# Nanobody changes against a HEPN domain-containing protein

The target is a HEPN domain-containing protein from Pseudomonadota.

Target sequence: MDQRIQELAIKAREHWEKWLPRKTKELKDAGQFYAALHIVAVYTQAKIDEFIAKGYDKHKAEELALPLYILLEPEIQSPPPILH

Starting nanobody binder, numbered sequentially along its chain: QVQLVESGGGLVQAGGSLRLSCAASGRTERIIAYGWFRQAPGKEREFVAAIYTLGGSTYYADSVKGRFTISRDNAKNTVYLQMNSLKPEDTAVYYCAAMRIFFGPSLPSSYDYWGQGTQVTVSS

Folding the sequences together gives this model.
């Protein structure tokens, strides 16, 4: 697995488990969770490459691409507070 | 936001053909797949076909394989369903749908956006 794809899939897992728990449960119950992470990682990397080709640096390209497939809107409007 | 508008439905005799269109507008960059579903009166919504936006892989329900073809045009804003060798059992409202998060292409819950539907009636 491409290192870049693996890193993006990890970002998706962390975001979806925290902010999209119902979708995460549905995907896990269907045995599709890791396949979905891989697919959105591949789509995101393709978009990052497209932005880099348009002249964006890597950091900016990631900032523009991640919200398209990975950093999706939370299922709850007010996420729980983070406690220490 | 993504809006989906179906067109091309109508009345056709058995053995005939129809081509359905689905125009997508809005923030379509987030879409990883488009699908067609159908629903006959008194029945649950049934998967028909799906196409992925990267690589263009297609999937079909067994009941339509070899008769129906899903495709996208080069503009990538319109999805088609070519329906050949139509049977009365194909009579239904046909819905276009779009998916952001991959589940399986045949599950209605995998699709986040839905069109209004277009009626297809196949007479004997």
């Amino acid at each position: 697995m491409d290192q870049r794809i693996q890193e993006l899939a990890i970002k998706a897992r962390e975001h979806w488990e925290k902010w999209l728990p119902r979708k995460t449960k549905e995907l896990k119950d269907a045995g599709q969770f890791y396949a979905a992470l891989h697919i959105v990682a591949v789509y995101t990397q393709a978009k990052i490459d497209e932005f880099i080709a348009k002249g964006y640096d890597k950091h900016k390209a990631e900032e523009l691409a991640l919200p398209l497939y990975i950093l999706l809107e939370p299922e709850i409007q007010s996420p729980p507070p983070i406690l220490h | 936001q993504v809006q989906l508008v179906e067109s091309g439905g109508g009345l056709v005799q058995a053995g005939g053909s129809l081509r359905l269109s689905c125009a997508a507008s809005g923030r379509t960059e987030r879409i990883i797949a488009y699908g067609w579903f159908r629903q006959a009166p008194g029945k649950e919504r049934e998967f028909v076909a799906a196409i992925y936006t990267l690589g263009g892989s297609t999937y079909y329900a067994d009941s339509v394989k070899g008769r129906f073809t899903i495709s996208r045009d080069n503009a990538k804003n319109t999805v088609y369903l070519q329906m050949n060798s139509l049977k009365p059992e194909d009579t239904a409202v046909y819905y276009c749908a779009a998916m952001r998060i991959f589940f399986g292409p045949s599950l209605p819950s995998s699709y986040d956006y839905w069109g209004q539907g277009t009626q297809v009636t196949v007479s004997s």

Every structure and binding effect described here comes from computation rather than measurement.

## Step 1: I101F

What happens when an isoleucine in the binder's CDR3 becomes phenylalanine?

I101F is disfavored by the calculation, so the starting design stays. Isoleucine rests against target W16, K23 and L72, and phenylalanine keeps these neighbors while adding L27. The contacts do not explain the result, though the rigid ring may fit less comfortably.

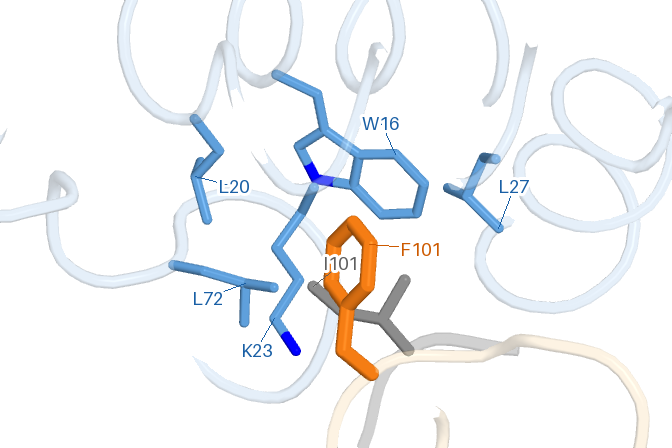
I101F beside target W16, K23, L27 and L72, with the old side chain gray, the new one orange and target residues blue. In every panel, a dashed line is a polar contact in that particular model; the text goes by what most predictions agree on, which may be fewer bonds.

## Step 2: R30E

How does reversing a charge in the binder's CDR1 play out?

R30E is predicted to be very harmful relative to the starting design. Arginine lies against target L68 and forms a salt bridge with E73, whereas the glutamate variant cannot be placed reliably. Repulsion between the new carboxylate and target E73 is a plausible cause.

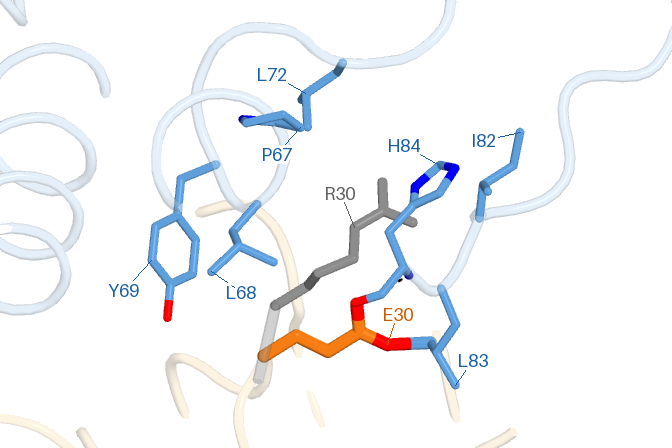
R30E with target L68, Y69 and L72.

## Step 3: I32W

What does tryptophan do at binder position 32, in CDR1?

By the model, the I32W variant is far less likely to bind than the starting design. Isoleucine nestles against target Y43 and Y69, and its backbone hydrogen-bonds to Y43. No dependable binding arrangement emerges with tryptophan, whose double ring may crowd the tyrosines.

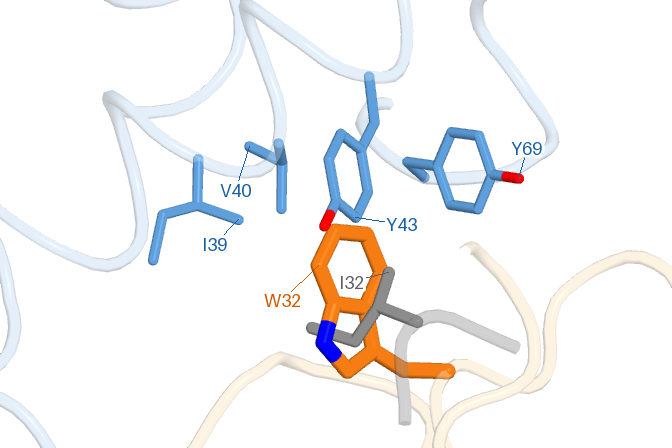
I32W near target I39, V40, Y43 and Y69.

## Step 4: T53N

How does asparagine compare with threonine in the binder's CDR2?

The calculation strongly disfavors T53N against the starting design. Threonine hydrogen-bonds to target Y43 through both backbone and side chain, while the variant's position on the target is uncertain. Asparagine is also polar, but its longer amide may not reproduce the geometry of threonine's hydroxyl.

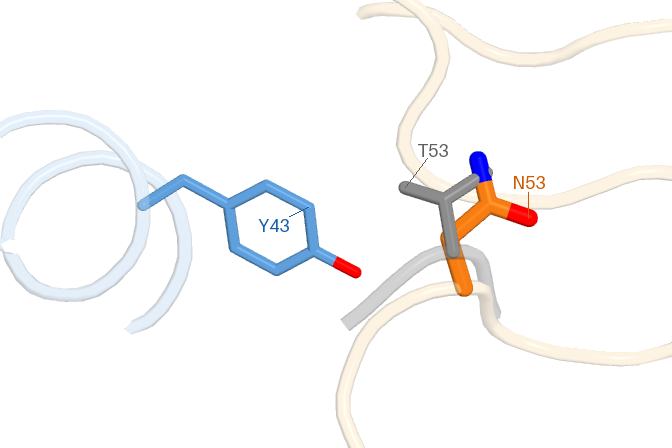
T53N next to target Y43.

## Step 5: I32T

What follows when binder I32 becomes threonine?

I32T is predicted to be very harmful, and the starting design remains the best design so far. Isoleucine's contacts with target Y43 and Y69 give way to a complex too uncertain to interpret. Threonine is similarly branched but smaller and polar, so it probably covers the aromatic rings poorly.

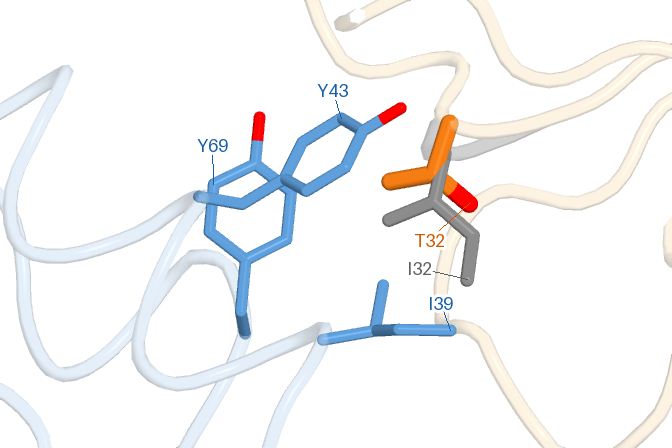
I32T with target I39, Y43 and Y69.

## Step 6: R30S

What is the effect of serine in place of binder R30?

R30S is favored by the calculation and is carried forward in the best design so far. Arginine's salt bridge to target E73 and its packing against L68 are replaced by a hydrogen bond to the L68 backbone. Elsewhere, binder I101 gains contact with target L27, and binder F103 with target Q32. A small, neutral hydrogen-bonding residue may let the loops settle better than either arginine or glutamate does.

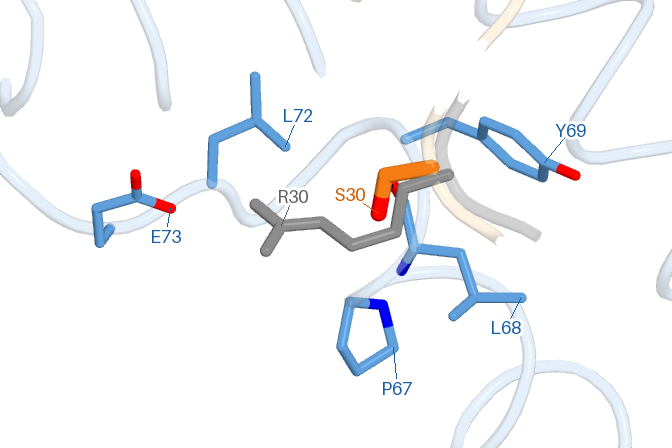
R30S beside target L68, Y69, L72 and E73.

## Step 7: F103G

How does the binder fare with glycine at position 103 of CDR3?

Adding F103G makes the R30S design far less likely to bind, by the model. Phenylalanine touches target E26, L27, A30 and Q32, and without it the binder has no well-defined placement. Glycine removes the nonpolar side chain and makes a backbone more flexible, either of which could be responsible.

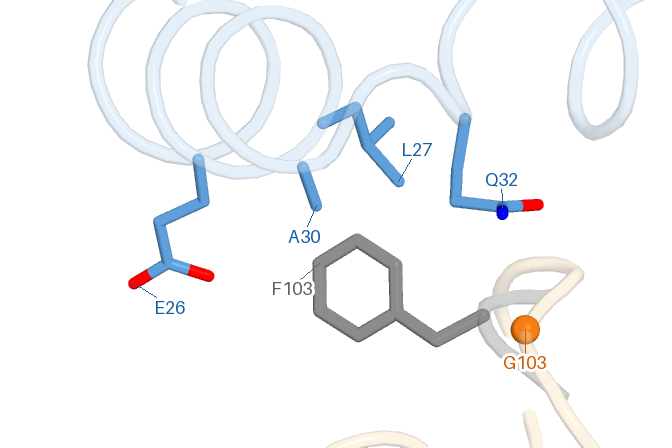
F103G, with the designs superimposed, near target E26, L27, A30 and Q32.

## Step 8: E29L

What comes of exchanging the binder's CDR1 glutamate for leucine?

E29L is strongly disfavored by the calculation relative to the R30S design. Both residues contact target L68 and use their backbone to hydrogen-bond to Y69. However, binder S30 trades its hydrogen bond to target L68 for simple packing, and binder T53 loses its backbone bond to target Y43. The cost seems to lie in these indirect effects.

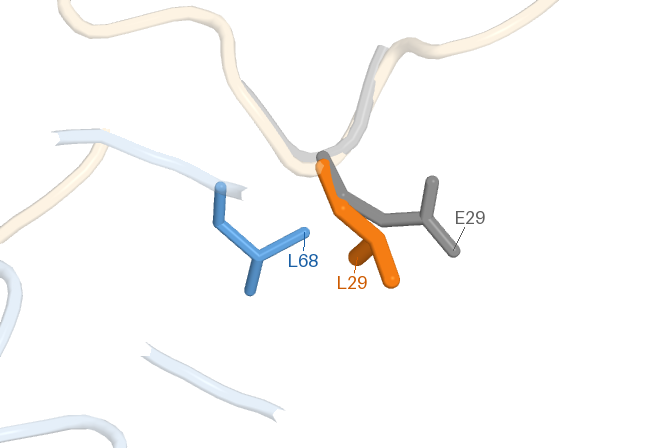
E29L alongside target L68.

## Step 9: L54F

How is an aromatic ring received at binder position 54, in CDR2?

L54F is predicted to be very harmful to the R30S design. Leucine sits against V42, Y43 and A46 on a target helix, with its backbone hydrogen-bonded to Y43. The model cannot settle on a complex with phenylalanine, which may be too broad for this patch.

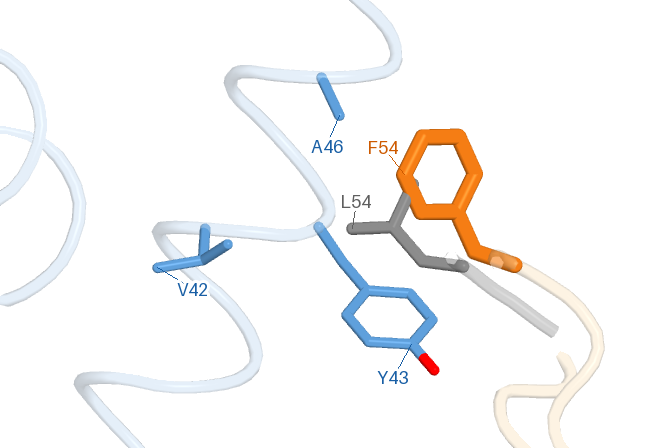
L54F with target V42, Y43 and A46.

## Step 10: I32V

What does shortening binder I32 by one carbon do?

The calculation strongly disfavors I32V compared with the best design so far. Valine still touches target Y43 and Y69 but lacks isoleucine's backbone hydrogen bond to Y43. Binder T53 also loses its backbone bond to that tyrosine, and binder L54 loses contact with target V42 and A46. Isoleucine's full length apparently helps seat CDR1 and CDR2 together.

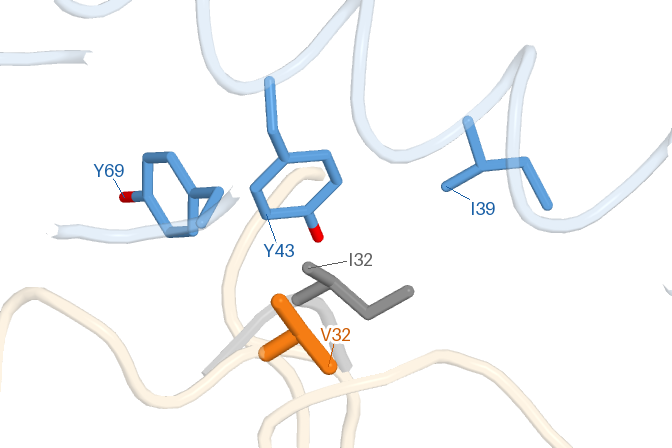
I32V near target I39, Y43 and Y69.

## Step 11: F102V

How does valine perform in place of F102 in the binder's CDR3?

By the model, F102V leaves the R30S design much less likely to bind. Phenylalanine contacts target I39, and valine reaches both A36 and I39, but binder S30 loses its hydrogen bond to the target L68 backbone. That loss may contribute, as may valine's smaller nonpolar surface.

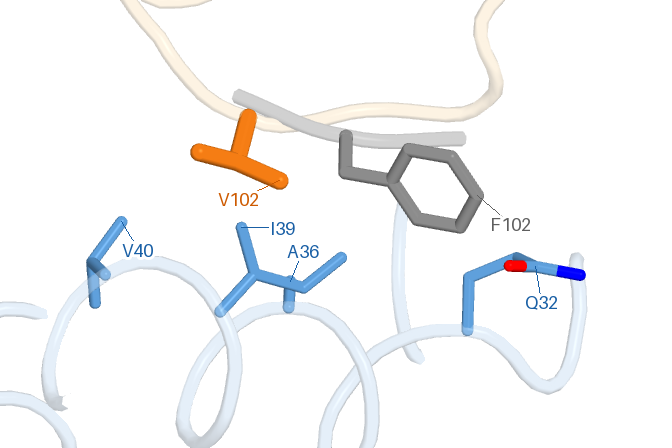
F102V beside target Q32, A36, I39 and V40.

## Step 12: L54K

What if binder position 54 carries a positive charge?

L54K is predicted to do great harm to the best design so far. Leucine covers target V42, Y43 and A46, whereas the lysine variant yields no trustworthy arrangement. Burying a charge on this largely nonpolar patch is probably costly. Together with L54F, this suggests that both shape and hydrophobicity matter.

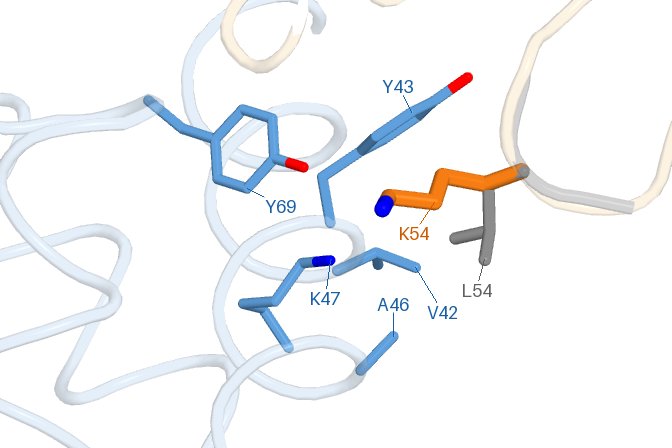
L54K, with the designs superimposed, near target V42, Y43, A46 and K47.

## Step 13: F103L

Where does leucine at binder position 103 leave the design?

F103L is predicted to be helpful, making R30S+F103L the best design so far. Leucine keeps phenylalanine's contacts with target L27 and Q32 and gives up those with E26 and A30. Given the glycine result, this site appears to need a nonpolar side chain, and a compact, flexible one may fit better than a ring.

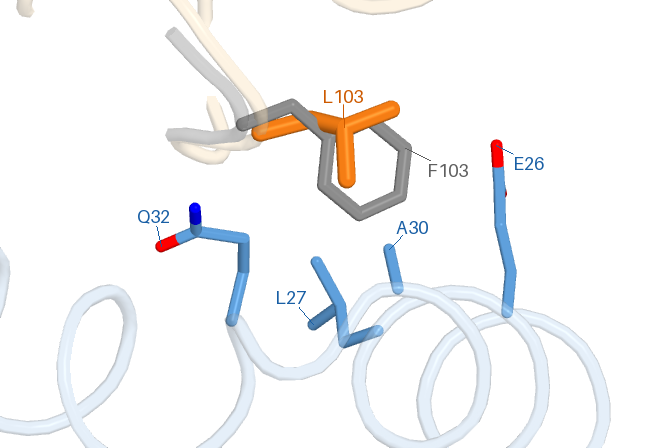
F103L with target E26, L27, A30 and Q32.

## Step 14: I32M

How does methionine compare with isoleucine at binder position 32?

Against R30S+F103L, I32M is heavily disfavored by the calculation. Isoleucine lies against target Y43 and Y69, but the methionine variant's contacts cannot be assigned with confidence. Hydrophobicity alone seems insufficient, perhaps because a long, unbranched chain lacks isoleucine's firm shape.

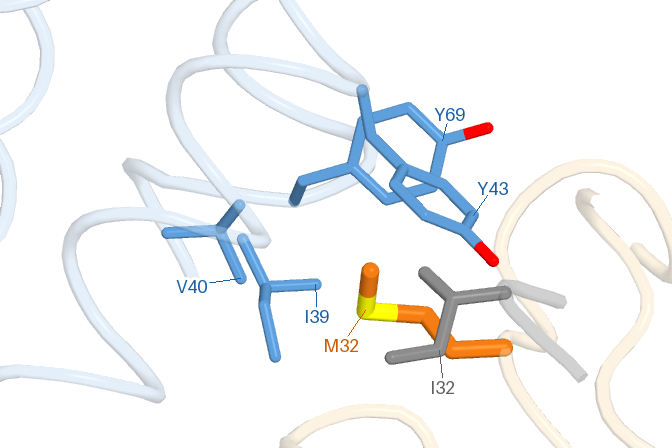
I32M beside target I39, V40, Y43 and Y69.

## Step 15: I32K

What does lysine bring to the same binder position?

The I32K variant is far less likely to bind than the best design so far, by the model. It has no reliable placement to compare with isoleucine's fit against target Y43 and Y69. Lysine can interact well with aromatic rings, but its length and charge probably do not suit this spot.

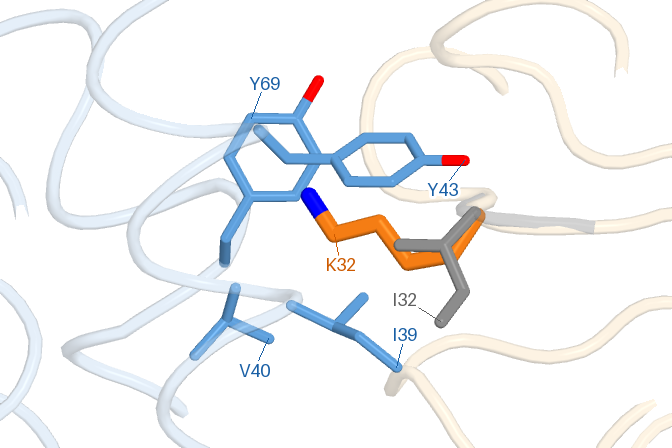
I32K, with the designs superimposed, near target I39, V40, Y43 and Y69.

## Step 16: Y52N

What happens when Y52 in the binder's CDR2 becomes asparagine?

Y52N is predicted to be very harmful to R30S+F103L. Tyrosine only grazes target Y43 and asparagine makes no lasting contact, yet the binder shifts. Binder E29 and I32 lose their backbone hydrogen bonds to target Y69 and Y43, respectively, and I32 parts from Y69. New hydrogen bonds join binder R100 to the target E73 backbone and the binder S110 backbone to target K23. Binder Y52 may therefore support the loops that do the binding.

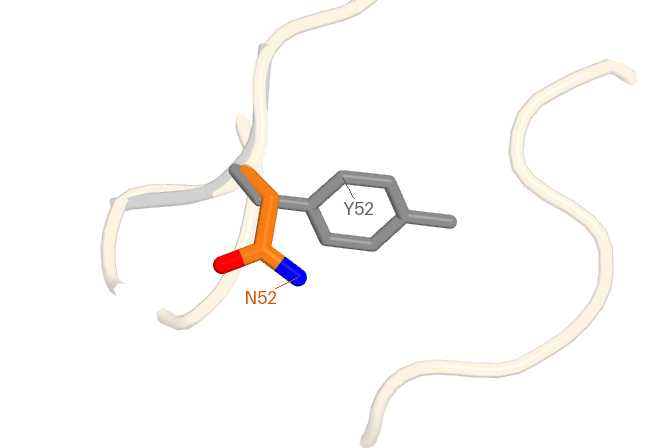
Y52N in close-up, with the designs superimposed.

## Step 17: Y52S

How does serine, which retains a hydroxyl, fare in place of binder Y52?

The calculation strongly disfavors Y52S relative to the best design so far. Tyrosine's light touch on target Y43 disappears, and the binder moves again. Binder I32 loses its packing and backbone bond with target Y43, and binder T53 loses its backbone bond there too. Binder R100 now meets target L72, while binder S110 and D112 form a backbone hydrogen bond and a salt bridge, respectively, with target K23. A hydroxyl apparently cannot replace the ring's support.

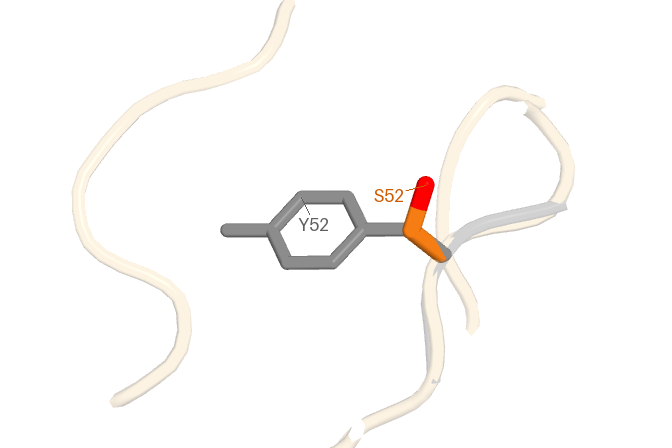
Y52S in close-up, with the designs overlaid.

## Step 18: F102V

What does F102V do now that its binder neighbor is L103?

F102V is again predicted to be very harmful, this time to R30S+F103L. Both phenylalanine and valine touch target I39, and binder L103 gains contact with target E26. These contacts leave the result unexplained. Binder S30 keeps its hydrogen bond here, so losing the ring is the likelier common cause in both backgrounds.

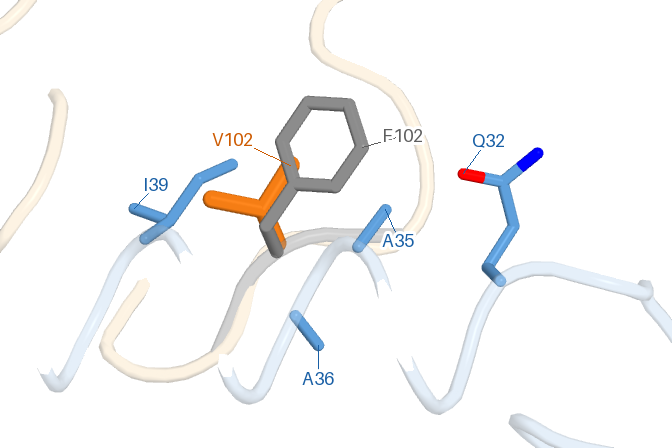
F102V with target Q32, A35, A36 and I39.

## Step 19: R100N

What results from putting asparagine at position 100 of the binder's CDR3?

By the model, R100N makes the best design so far much less likely to bind. Arginine forms a salt bridge with target E73, while the variant's binding mode is unresolved. Short, neutral asparagine cannot supply that charge pairing, which may account for the outcome.

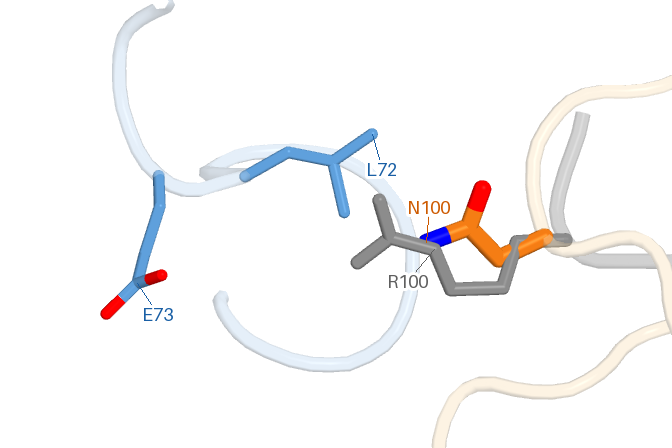
R100N near target L72 and E73.

## The final design: R30S+F103L

The overall best is R30S+F103L, which the calculation strongly favors over the starting design and whose interface is predicted with confidence.

Final sequence: QVQLVESGGGLVQAGGSLRLSCAASGRTESIIAYGWFRQAPGKEREFVAAIYTLGGSTYYADSVKGRFTISRDNAKNTVYLQMNSLKPEDTAVYYCAAMRIFLGPSLPSSYDYWGQGTQVTVSS

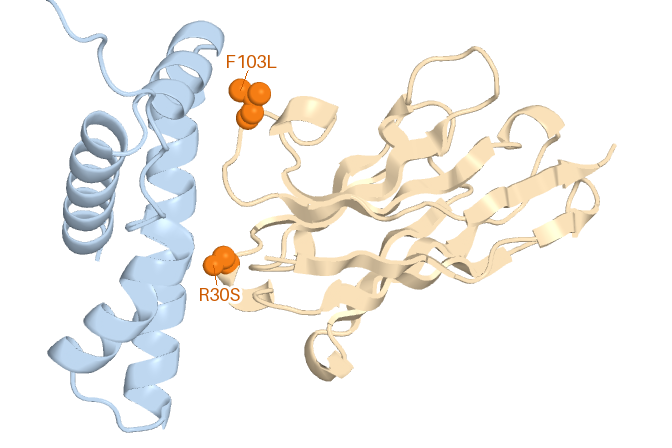
The whole complex, with the target pale blue, the binder pale orange and the side chains from R30S+F103L as orange spheres.

## What this target wants from a binder

The predictions favor a close fit around target Y43, which hydrogen-bonds to the backbones of binder I32, T53 and L54. Among the residues tried, they prefer branched, nonpolar isoleucine at 32, compact threonine at 53 and leucine at 54, facing target V42 and A46. Aromatic binder Y52 is favored despite little direct contact. In CDR1, they favor binder E29, whose backbone bonds to target Y69, and a small, neutral serine at 30 that bonds to the target L68 backbone.

In CDR3, the predictions favor positively charged binder R100 opposite target E73, followed by a nonpolar stretch. Binder I101 meets target W16, K23, L27 and L72, the ring of binder F102 meets target I39, and binder L103 meets target L27 and Q32.

On the binder, the predictions argue against a negative charge at 30, leucine at 29, altered size or shape at 32, asparagine at 53, a ring or lysine at 54, and extra bulk at 101. They also disfavor removing the rings at 52 and 102, the charge at 100 or the side chain at 103.